Student: What chemical problem does this site on CopZ, a copper chaperone from Flavobacteriaceae, pose for a minibinder?

Tutor: The site is largely helical and mixes greasy side chains with polar and charged ones. A binder has to cover the former while leaving the latter with partners or access to water. All structures and binding outcomes here come from computation, with none measured.

Student: The target sequence is: MRTTVIINNLQCENCKNLLDTEIQKVSGISNLDIDIATKSISFDYKTHNAMEGLRMHLKAIGYPITKDPSIIKEDLKNVNSPQKEKVVTNK

The starting binder, our initial baseline, is: SLERRIESFALFLVEFAGKVTEKTYKKVLKAIKKNLKGEPKALTKELVKILGLSPEQEKIAKDNVRDFLDFVKKS

Structure prediction before any mutation:
């Protein structure tokens, strides 16, 4: 499975080199493409848990994912979930 | 938190299957919680039933279920 996410802190070549090194440490992530112009990374992930592992690692090193293609939120926000709206940002 | 990861996984599964409804999400969430300490095969079978998964989708779901439950055991 492949996706593209936005990292607002992705601003320079040093940031790109750090991300390239750090993301290679994350199990289940491959085919990484880093684009400074759009502040985005594109990658293949083997499982949803690998994607969540990447999210946690990026947050820990100060490069949190700030926007990703997410689920449809409006109908699902009313289902016993306090979870906010990541879905609304991708619709 | 584990609750957050369960909810995130449930959302992924309904979107992956193209069955994004409140009712389907609740069923998937319940199935995950019921099977947290169970075998990956048991949860996968429930998900096939709830989501109407094709054989190809089932293969992907099986890998995701196994990986998620392994994470839960480590936590």
């Amino acid at each position: 499975m492949r996706t593209t996410v936005i990292i607002n802190n992705l601003q320079c070549e040093n940031c790109k080199n750090l991300l390239d090194t750090e993301i290679q440490k994350v199990s289940g992530i491959s085919n990484l493409d880093i684009d400074i112009a759009t502040k985005s990374i594109s990658f293949d992930y083997k499982t949803h848990n690998a994607m969540e592992g990447l999210r946690m690692h990026l947050k820990a090193i100060g490069y949190p994912i700030t926007k990703d293609p997410s689920i449809i939120k409006e109908d699902l926000k009313n289902v016993n979930s306090p979870q906010k709206e990541k879905v609304v940002t991708n619709k | 938190s584990l609750e957050r990861r369960i909810e995130s996984f449930a959302l992924f599964l309904v979107e992956f299957a193209g069955k994004v409804t409140e009712k389907t999400y609740k069923k998937v969430l319940k199935a995950i919680k019921k099977n947290l300490k169970g075998e990956p095969k048991a949860l996968t079978k429930e998900l096939v039933k709830i989501l109407g998964l094709s054989p190809e989708q089932e293969k992907i779901a099986k890998d995701n279920v196994r990986d998620f439950l392994d994470f839960v055991k480590k936590s």

Mutations are always in the binder. What happens with Asp63 to Glu and Phe71 to Tyr, both in helix 4?

Tutor: Computed binding is about unchanged, so the baseline stays. Asp63 only grazes target Thr47, whereas the longer Glu packs against it and forms a salt bridge with target Lys46. Either ring at 71 rests on target Asn49. The pose shifts, and the new bridge brings no evident net gain.

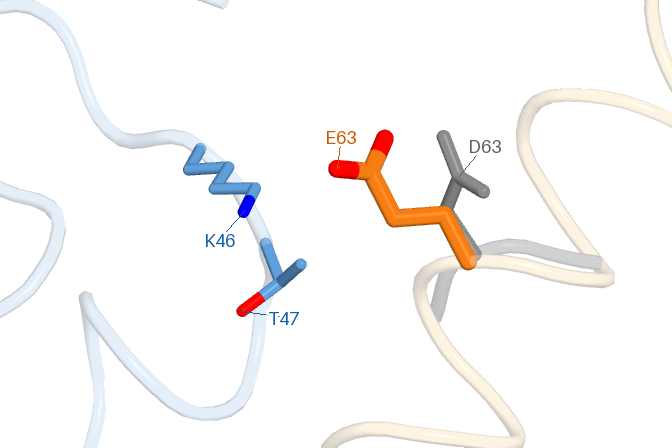
Asp63 to Glu near target Lys46 and Thr47, with the old side chain gray, the new one orange and target residues blue. Dashes in these pictures mark polar contacts in a single prediction; the text goes by what most predictions agree on, which may be fewer bonds.

Student: What about Phe9 to Ser in helix 1 with Glu22 to Met in helix 2?

Tutor: The pair comes out behind in the prediction, with no reliable pose. Phe9 lies against target His48, while Glu22 just brushes target Leu76 and Val79. Losing the ring may matter, but the mutations cannot be separated.

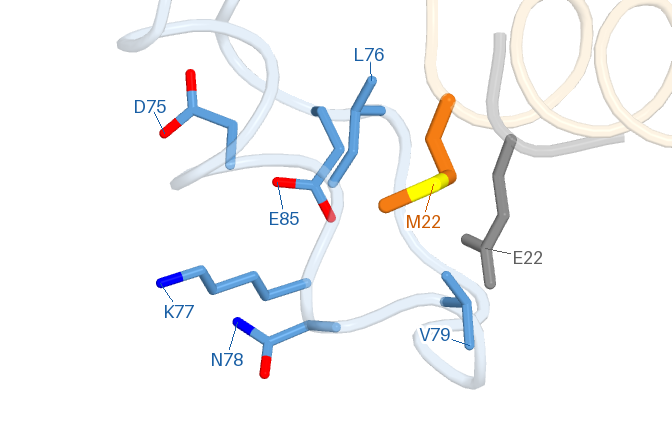
Glu22 to Met near target Leu76, Lys77 and Val79.

Student: And Glu22 to Tyr with Lys27 to Arg, both in helix 2?

Tutor: Computed binding goes up sharply, making this the baseline. Tyr22 packs on target Leu76 and Lys77, where a broad ring plausibly covers nonpolar surface better than a carboxylate. The pose shifts, and binder Leu11 gains contact with target Ile72. Neither residue at 27 steadily touches the target, though this trial cannot exclude a contribution from Arg.

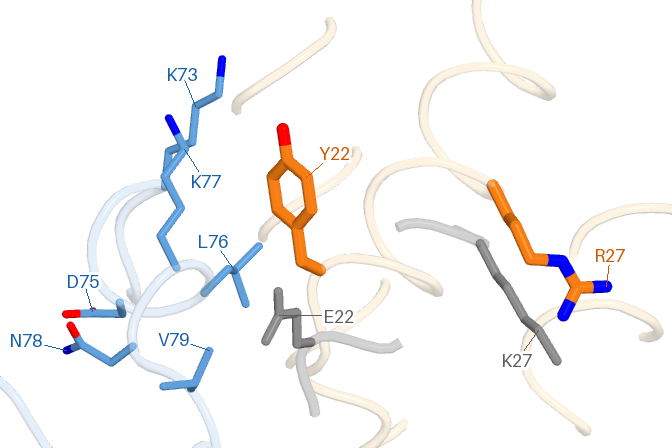
Glu22 to Tyr and Lys27 to Arg, with target Leu76, Lys77 and Val79.

Student: How does Glu15 to Asn in helix 1 fare?

Tutor: It is expected to be a weaker binder. Like Glu, Asn touches target Ile71, and it adds packing and a backbone hydrogen bond at target Ile72, while binder Tyr22 reaches target Val79. But binder Glu7 loses its salt bridge to target Lys73, and binder Leu11 leaves Ile72. Those losses may outweigh the gains.

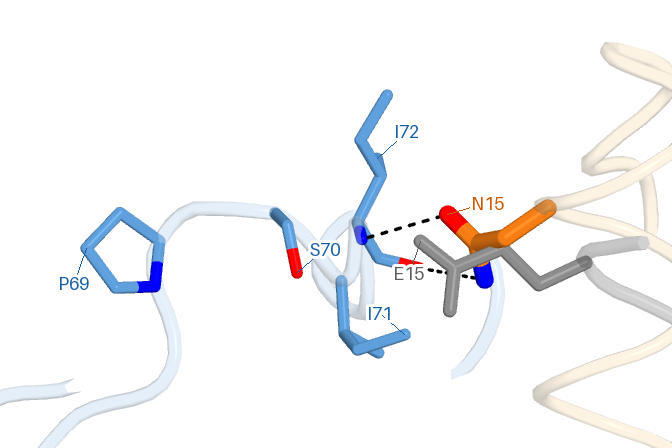
Glu15 to Asn beside target Ile71 and Ile72.

Student: Suppose we take Glu7 to Val in helix 1, with Phe71 to Leu.

Tutor: Computed binding drops steeply, and the placement becomes uncertain. Val cannot keep the salt bridge to target Lys73, and Leu removes the ring lying on target Asn49. Either could be responsible.

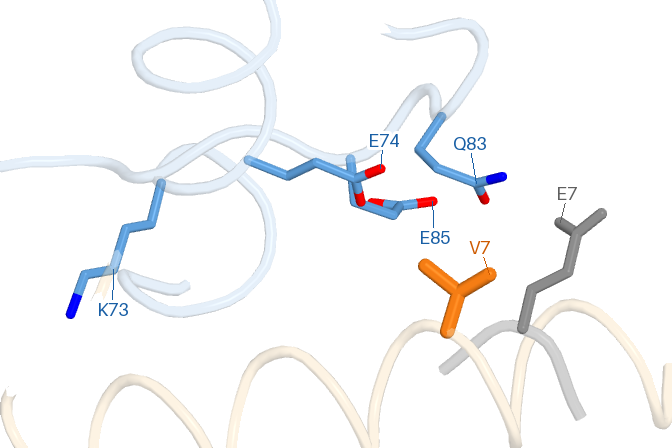
Glu7 to Val near target Lys73 and Glu74.

Student: Then Glu15 to Trp with Phe71 to Arg?

Tutor: That comes out far behind in the prediction, without a trustworthy pose. Trp may crowd the spot where Glu meets target Ile71, while Arg replaces the flat ring at target Asn49 with a flexible, charged chain.

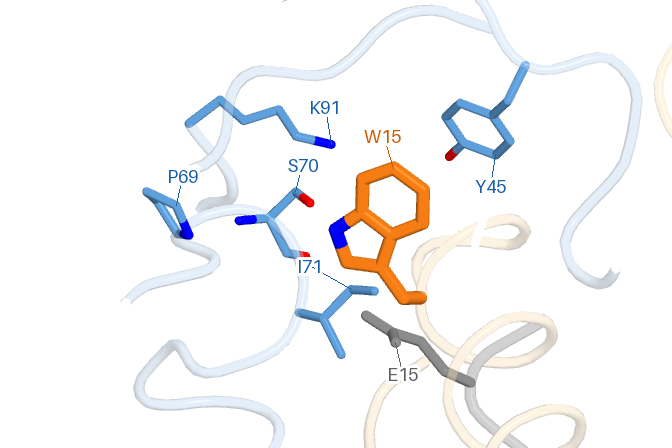
Glu15 to Trp near target Pro69, Ser70 and Ile71.

Student: What do Leu11 to Gln in helix 1 and Tyr22 to Lys do?

Tutor: We expect a much weaker binder, and no pose is convincing. Leu11 nestles among target Ile71, Ile72, Lys73 and Leu76, and Tyr22 covers target Leu76 and Lys77. Both replacements are more polar, which probably suits these greasy surfaces poorly.

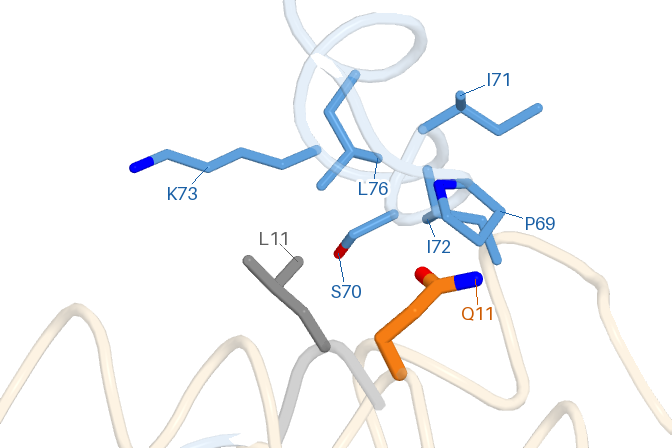
Leu11 to Gln among target Ile71, Ile72, Lys73 and Leu76.

Student: And Ser8 to His alone, in helix 1?

Tutor: Computed binding goes down heavily, leaving no dependable pose. Ser8 hydrogen-bonds with target His48, with backbone bonding involved too. Such a close approach probably leaves too little room for a ring.

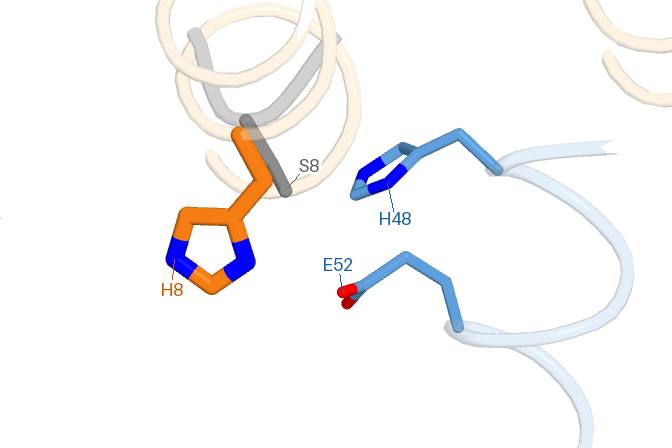
Ser8 to His beside target His48 and Glu52.

Student: What about Val20 to Thr, in a loop, with Asn64 to Ala in helix 4?

Tutor: The prediction puts it far behind and cannot place it confidently. Val20 touches target Leu76. Asn64 packs on target Thr47 and hydrogen-bonds to the backbone of target His48. Thr keeps Val's shape, but Ala cannot make that bond, so I suspect position 64, without proof.

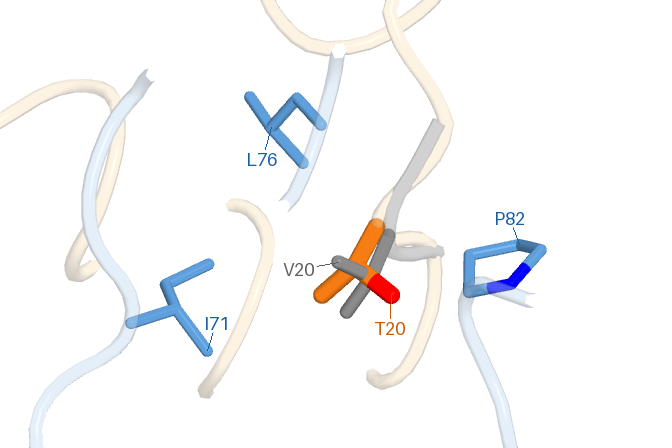
Val20 to Thr, laid onto the earlier design's pose, near target Ile71 and Leu76.

Student: How about Leu11 to Ile?

Tutor: Computed binding goes down. In a shifted pose, Ile keeps target Ile72 and Lys73 but loses target Ile71 and Leu76, and binder Glu15 also parts from Ile71. Ile branches nearer the backbone, so shape seems to matter as well as greasiness.

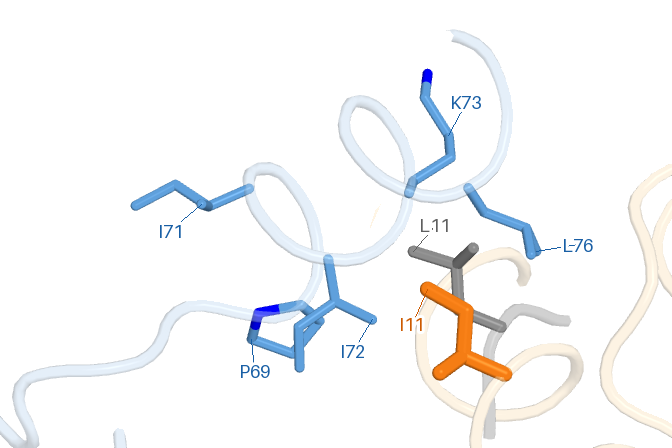
Leu11 to Ile among target Ile71, Ile72, Lys73 and Leu76.

Student: And Leu11 to Ile together with Phe71 to Leu?

Tutor: This is expected to be a far weaker binder than the baseline, with no credible pose. Ile11 alone costs less, which suggests that the binder's ring at 71 helps, whether by resting on target Asn49 or by supporting the fold.

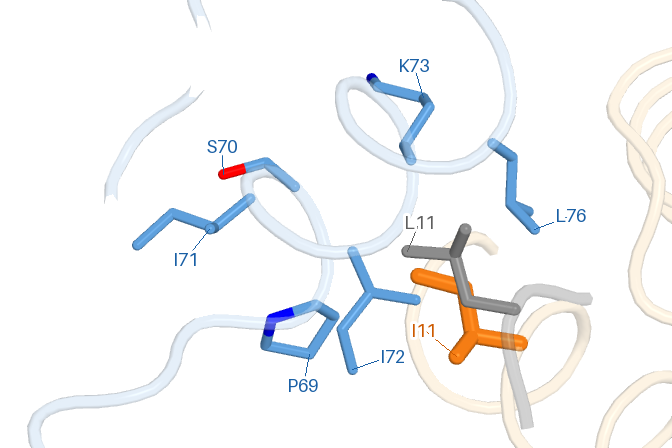
Leu11 to Ile near target Pro69, Ile72 and Leu76.

Student: What follows from Arg4 to Tyr in helix 1 and Asp67 to Leu in helix 4?

Tutor: They come out ahead in the prediction and become the baseline. Arg4 has no steady partner, whereas Tyr packs on target Glu52 and Pro69 and hydrogen-bonds to Glu52, using both ring and hydroxyl. Leu67 gives up Asp's hydrogen bond and packing at target Thr47 and only skims target Asn49.

The pose shifts too. Binder Leu11 trades target Ile71 and Lys73 for Pro69, binder Phe12 reaches target Tyr45, and the backbone hydrogen bond with target His48 passes from binder Ser8 to Phe9. The credit belongs to the pair.

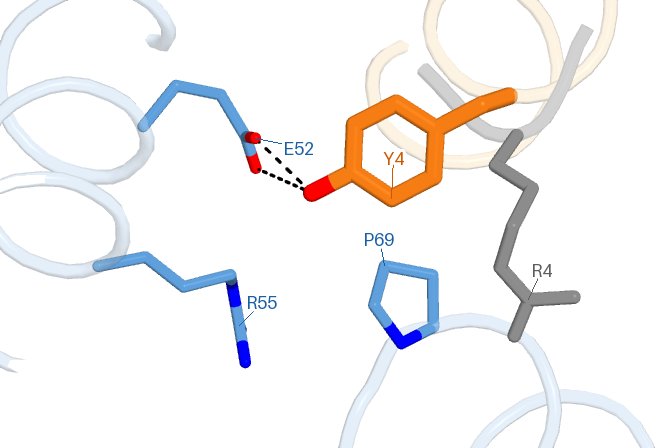
Arg4 to Tyr near target Glu52, Arg55 and Pro69.

Student: Now Arg5 to Gln in helix 1 with Tyr25 to His in helix 2?

Tutor: Computed binding falls a long way, and the pose is unresolved. Arg5 lies along target His48 and Glu52 and hydrogen-bonds to target Asn49, while Tyr25 covers target Lys73 and Leu76. Both replacements are smaller and may fall short of those partners.

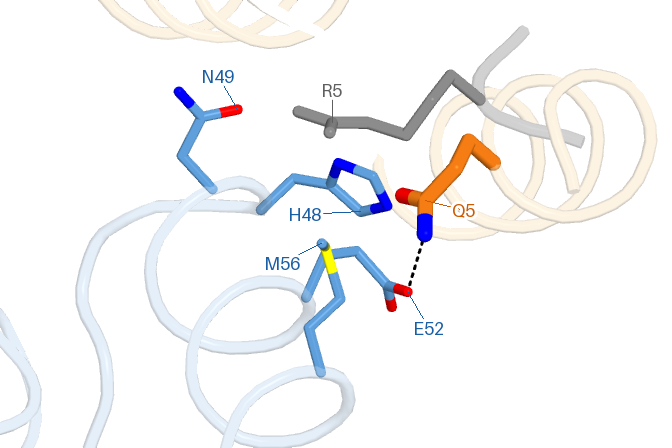
Arg5 to Gln near target His48, Asn49 and Glu52.

Student: What if the helix 1 neighbours swap, Leu11 to Phe and Phe12 to Leu?

Tutor: The swap comes out far behind in the prediction, with no settled placement. Leu11 fits against target Pro69 and Ile72, while Phe12 spans target Met1, Tyr45, Thr47 and His48. The composition is unchanged, so where the bulk sits apparently matters.

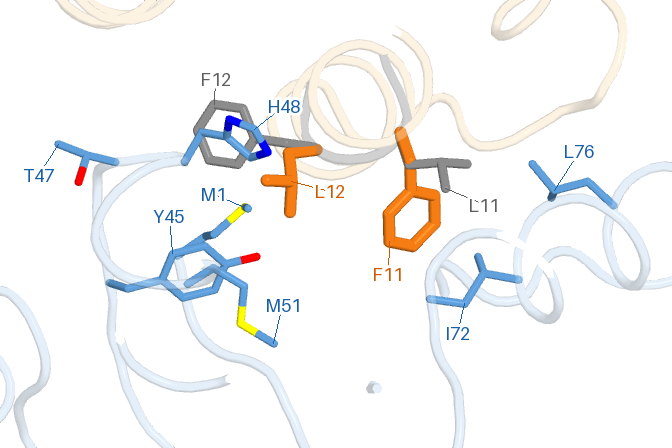
Phe12 to Leu and Leu11 to Phe, laid onto the earlier design's pose, with target Met1, Tyr45, His48 and Ile72.

Student: And Val20 to Ser?

Tutor: It is expected to be a stronger binder, and becomes the baseline. Ser makes only glancing contact with target Leu76, where Val packs, but binder Leu11 regains target Lys73. The contacts don't fully explain this. A small polar residue may simply suit the loop.

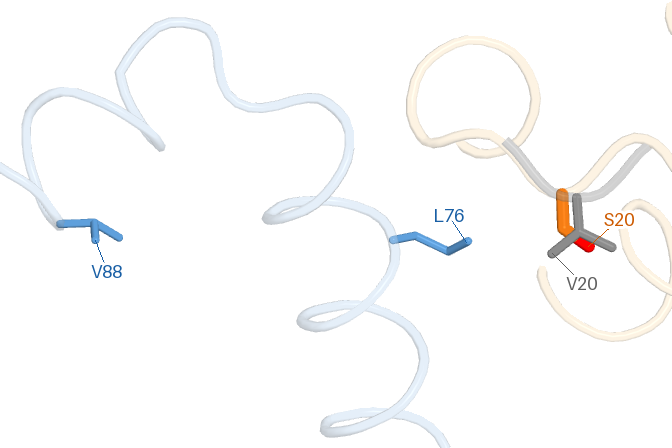
Val20 to Ser near target Leu76 and Val88.

Student: How do Arg5 to Lys and Ser8 to Thr fare?

Tutor: Computed binding goes down sharply. Lys loses Arg's contacts with target Asn49 and Glu52 and scarcely reaches target His48. Thr retains Ser's hydrogen bond to His48 and packing on target Pro69, but drops its bond to Glu52. Binder Phe9 also loses the backbone bond with His48. Even similar side chains seem unable to sustain this network.

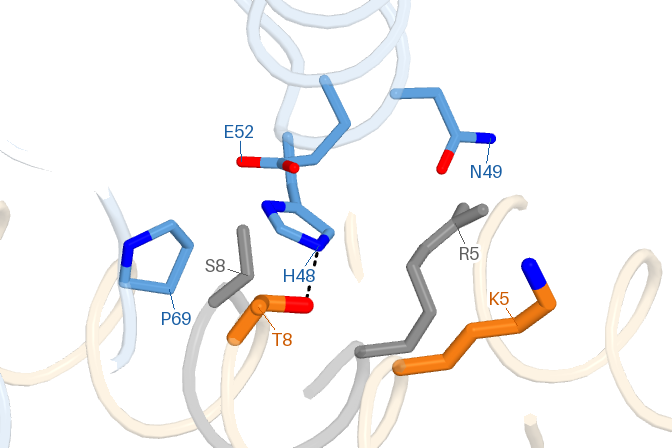
Ser8 to Thr and Arg5 to Lys, with target His48, Asn49, Glu52 and Pro69.

Student: What about Lys62 to Arg in helix 4?

Tutor: It comes out about level in the prediction, so the baseline holds. The charge is the same, and neither side chain keeps contact with the target.

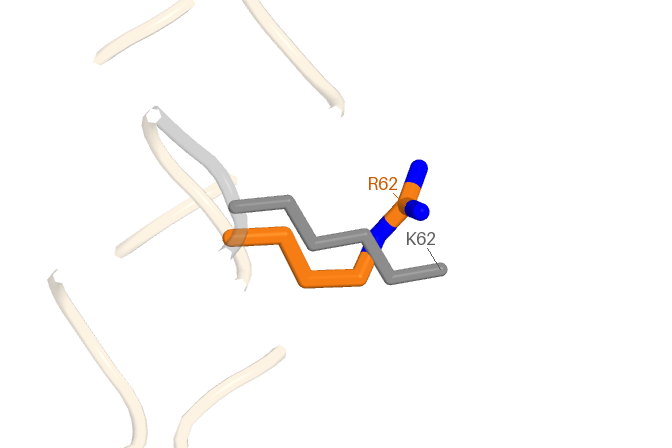
Lys62 to Arg, with no target residue close enough to be drawn.

Student: And Phe12 to Tyr with Phe16 to Arg, also in helix 1?

Tutor: Expect a much weaker binder, lacking a reliable pose. Both original rings pack on target Met1, and Phe12 also meets target Tyr45, Thr47 and His48. Adding a hydroxyl and a charge there may cost hydration without supplying new partners.

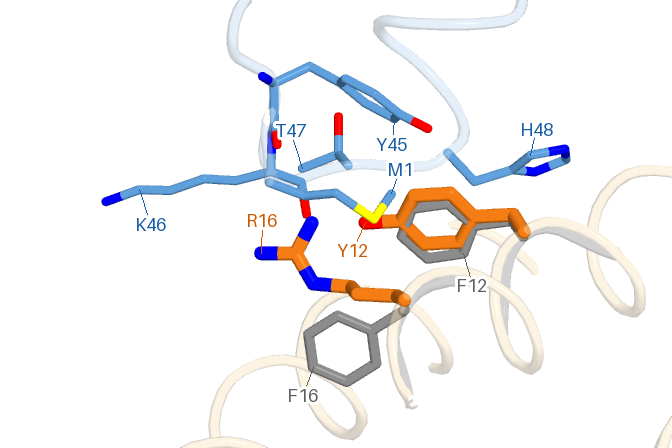
Phe12 to Tyr and Phe16 to Arg, laid onto the earlier design's pose, near target Met1, Tyr45, Thr47 and His48.

Student: What happens with Tyr25 to Asn and Asp63 to Asn?

Tutor: Computed binding plunges, and no clear pose emerges. Asp63 hardly meets target Thr47, so losing the ring over target Lys73 and Leu76 is the likelier cause, though position 25 is never changed alone.

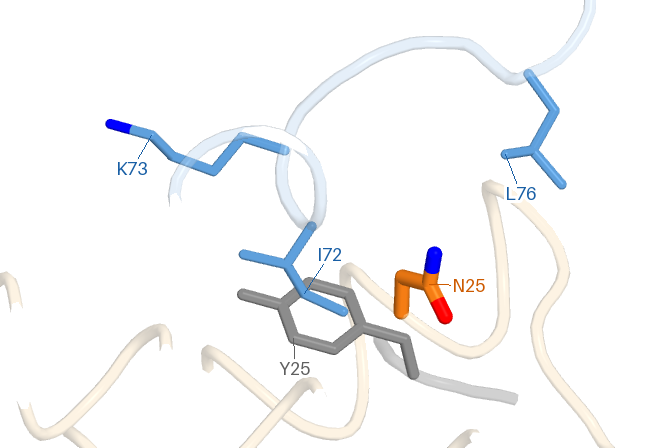
Tyr25 to Asn near target Ile72, Lys73 and Leu76.

Student: Which design is best overall?

Tutor: The one carrying Arg4 to Tyr, Val20 to Ser, Glu22 to Tyr, Lys27 to Arg and Asp67 to Leu. It comes out far ahead of the start in the prediction, with a confidently modelled interface.

Its sequence is: SLEYRIESFALFLVEFAGKSTYKTYKRVLKAIKKNLKGEPKALTKELVKILGLSPEQEKIAKDNVRLFLDFVKKS

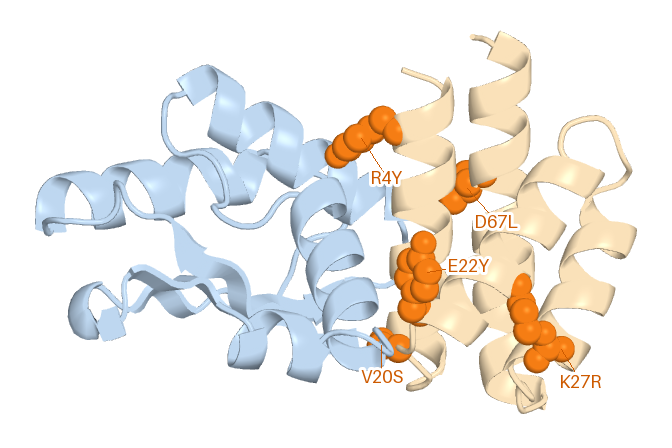
The final complex, with the target pale blue, the binder pale orange and side chains that differ from the start as orange spheres.

Student: So what does this target want from a binder?

Tutor: Around target His48, Asn49 and Glu52, the predictions favor a precise polar network: Arg at binder position 5, a small Ser at 8 and Tyr at 4, whose ring also covers target Pro69. Binder Asn64 bonds to the backbone of target Lys46 and His48, with binder Leu67 now resting on target Thr47, and binder Glu7 pairs with target Lys73.

For packing, they favor binder Phe9 against target His48, Phe12 and Phe16 over target Met1, Leu11 against target Pro69 and Ile72, and Tyr22 and Tyr25 over target Leu76. They also favor Ser in the binder's loop at 20, Glu at 15 and an aromatic ring at 71.

They disfavor bulk at 8, early branching at 11, shortening Arg5, and replacing the contacting rings with smaller or charged side chains. Many of these preferences rest on paired mutations, so they are less certain for any single position.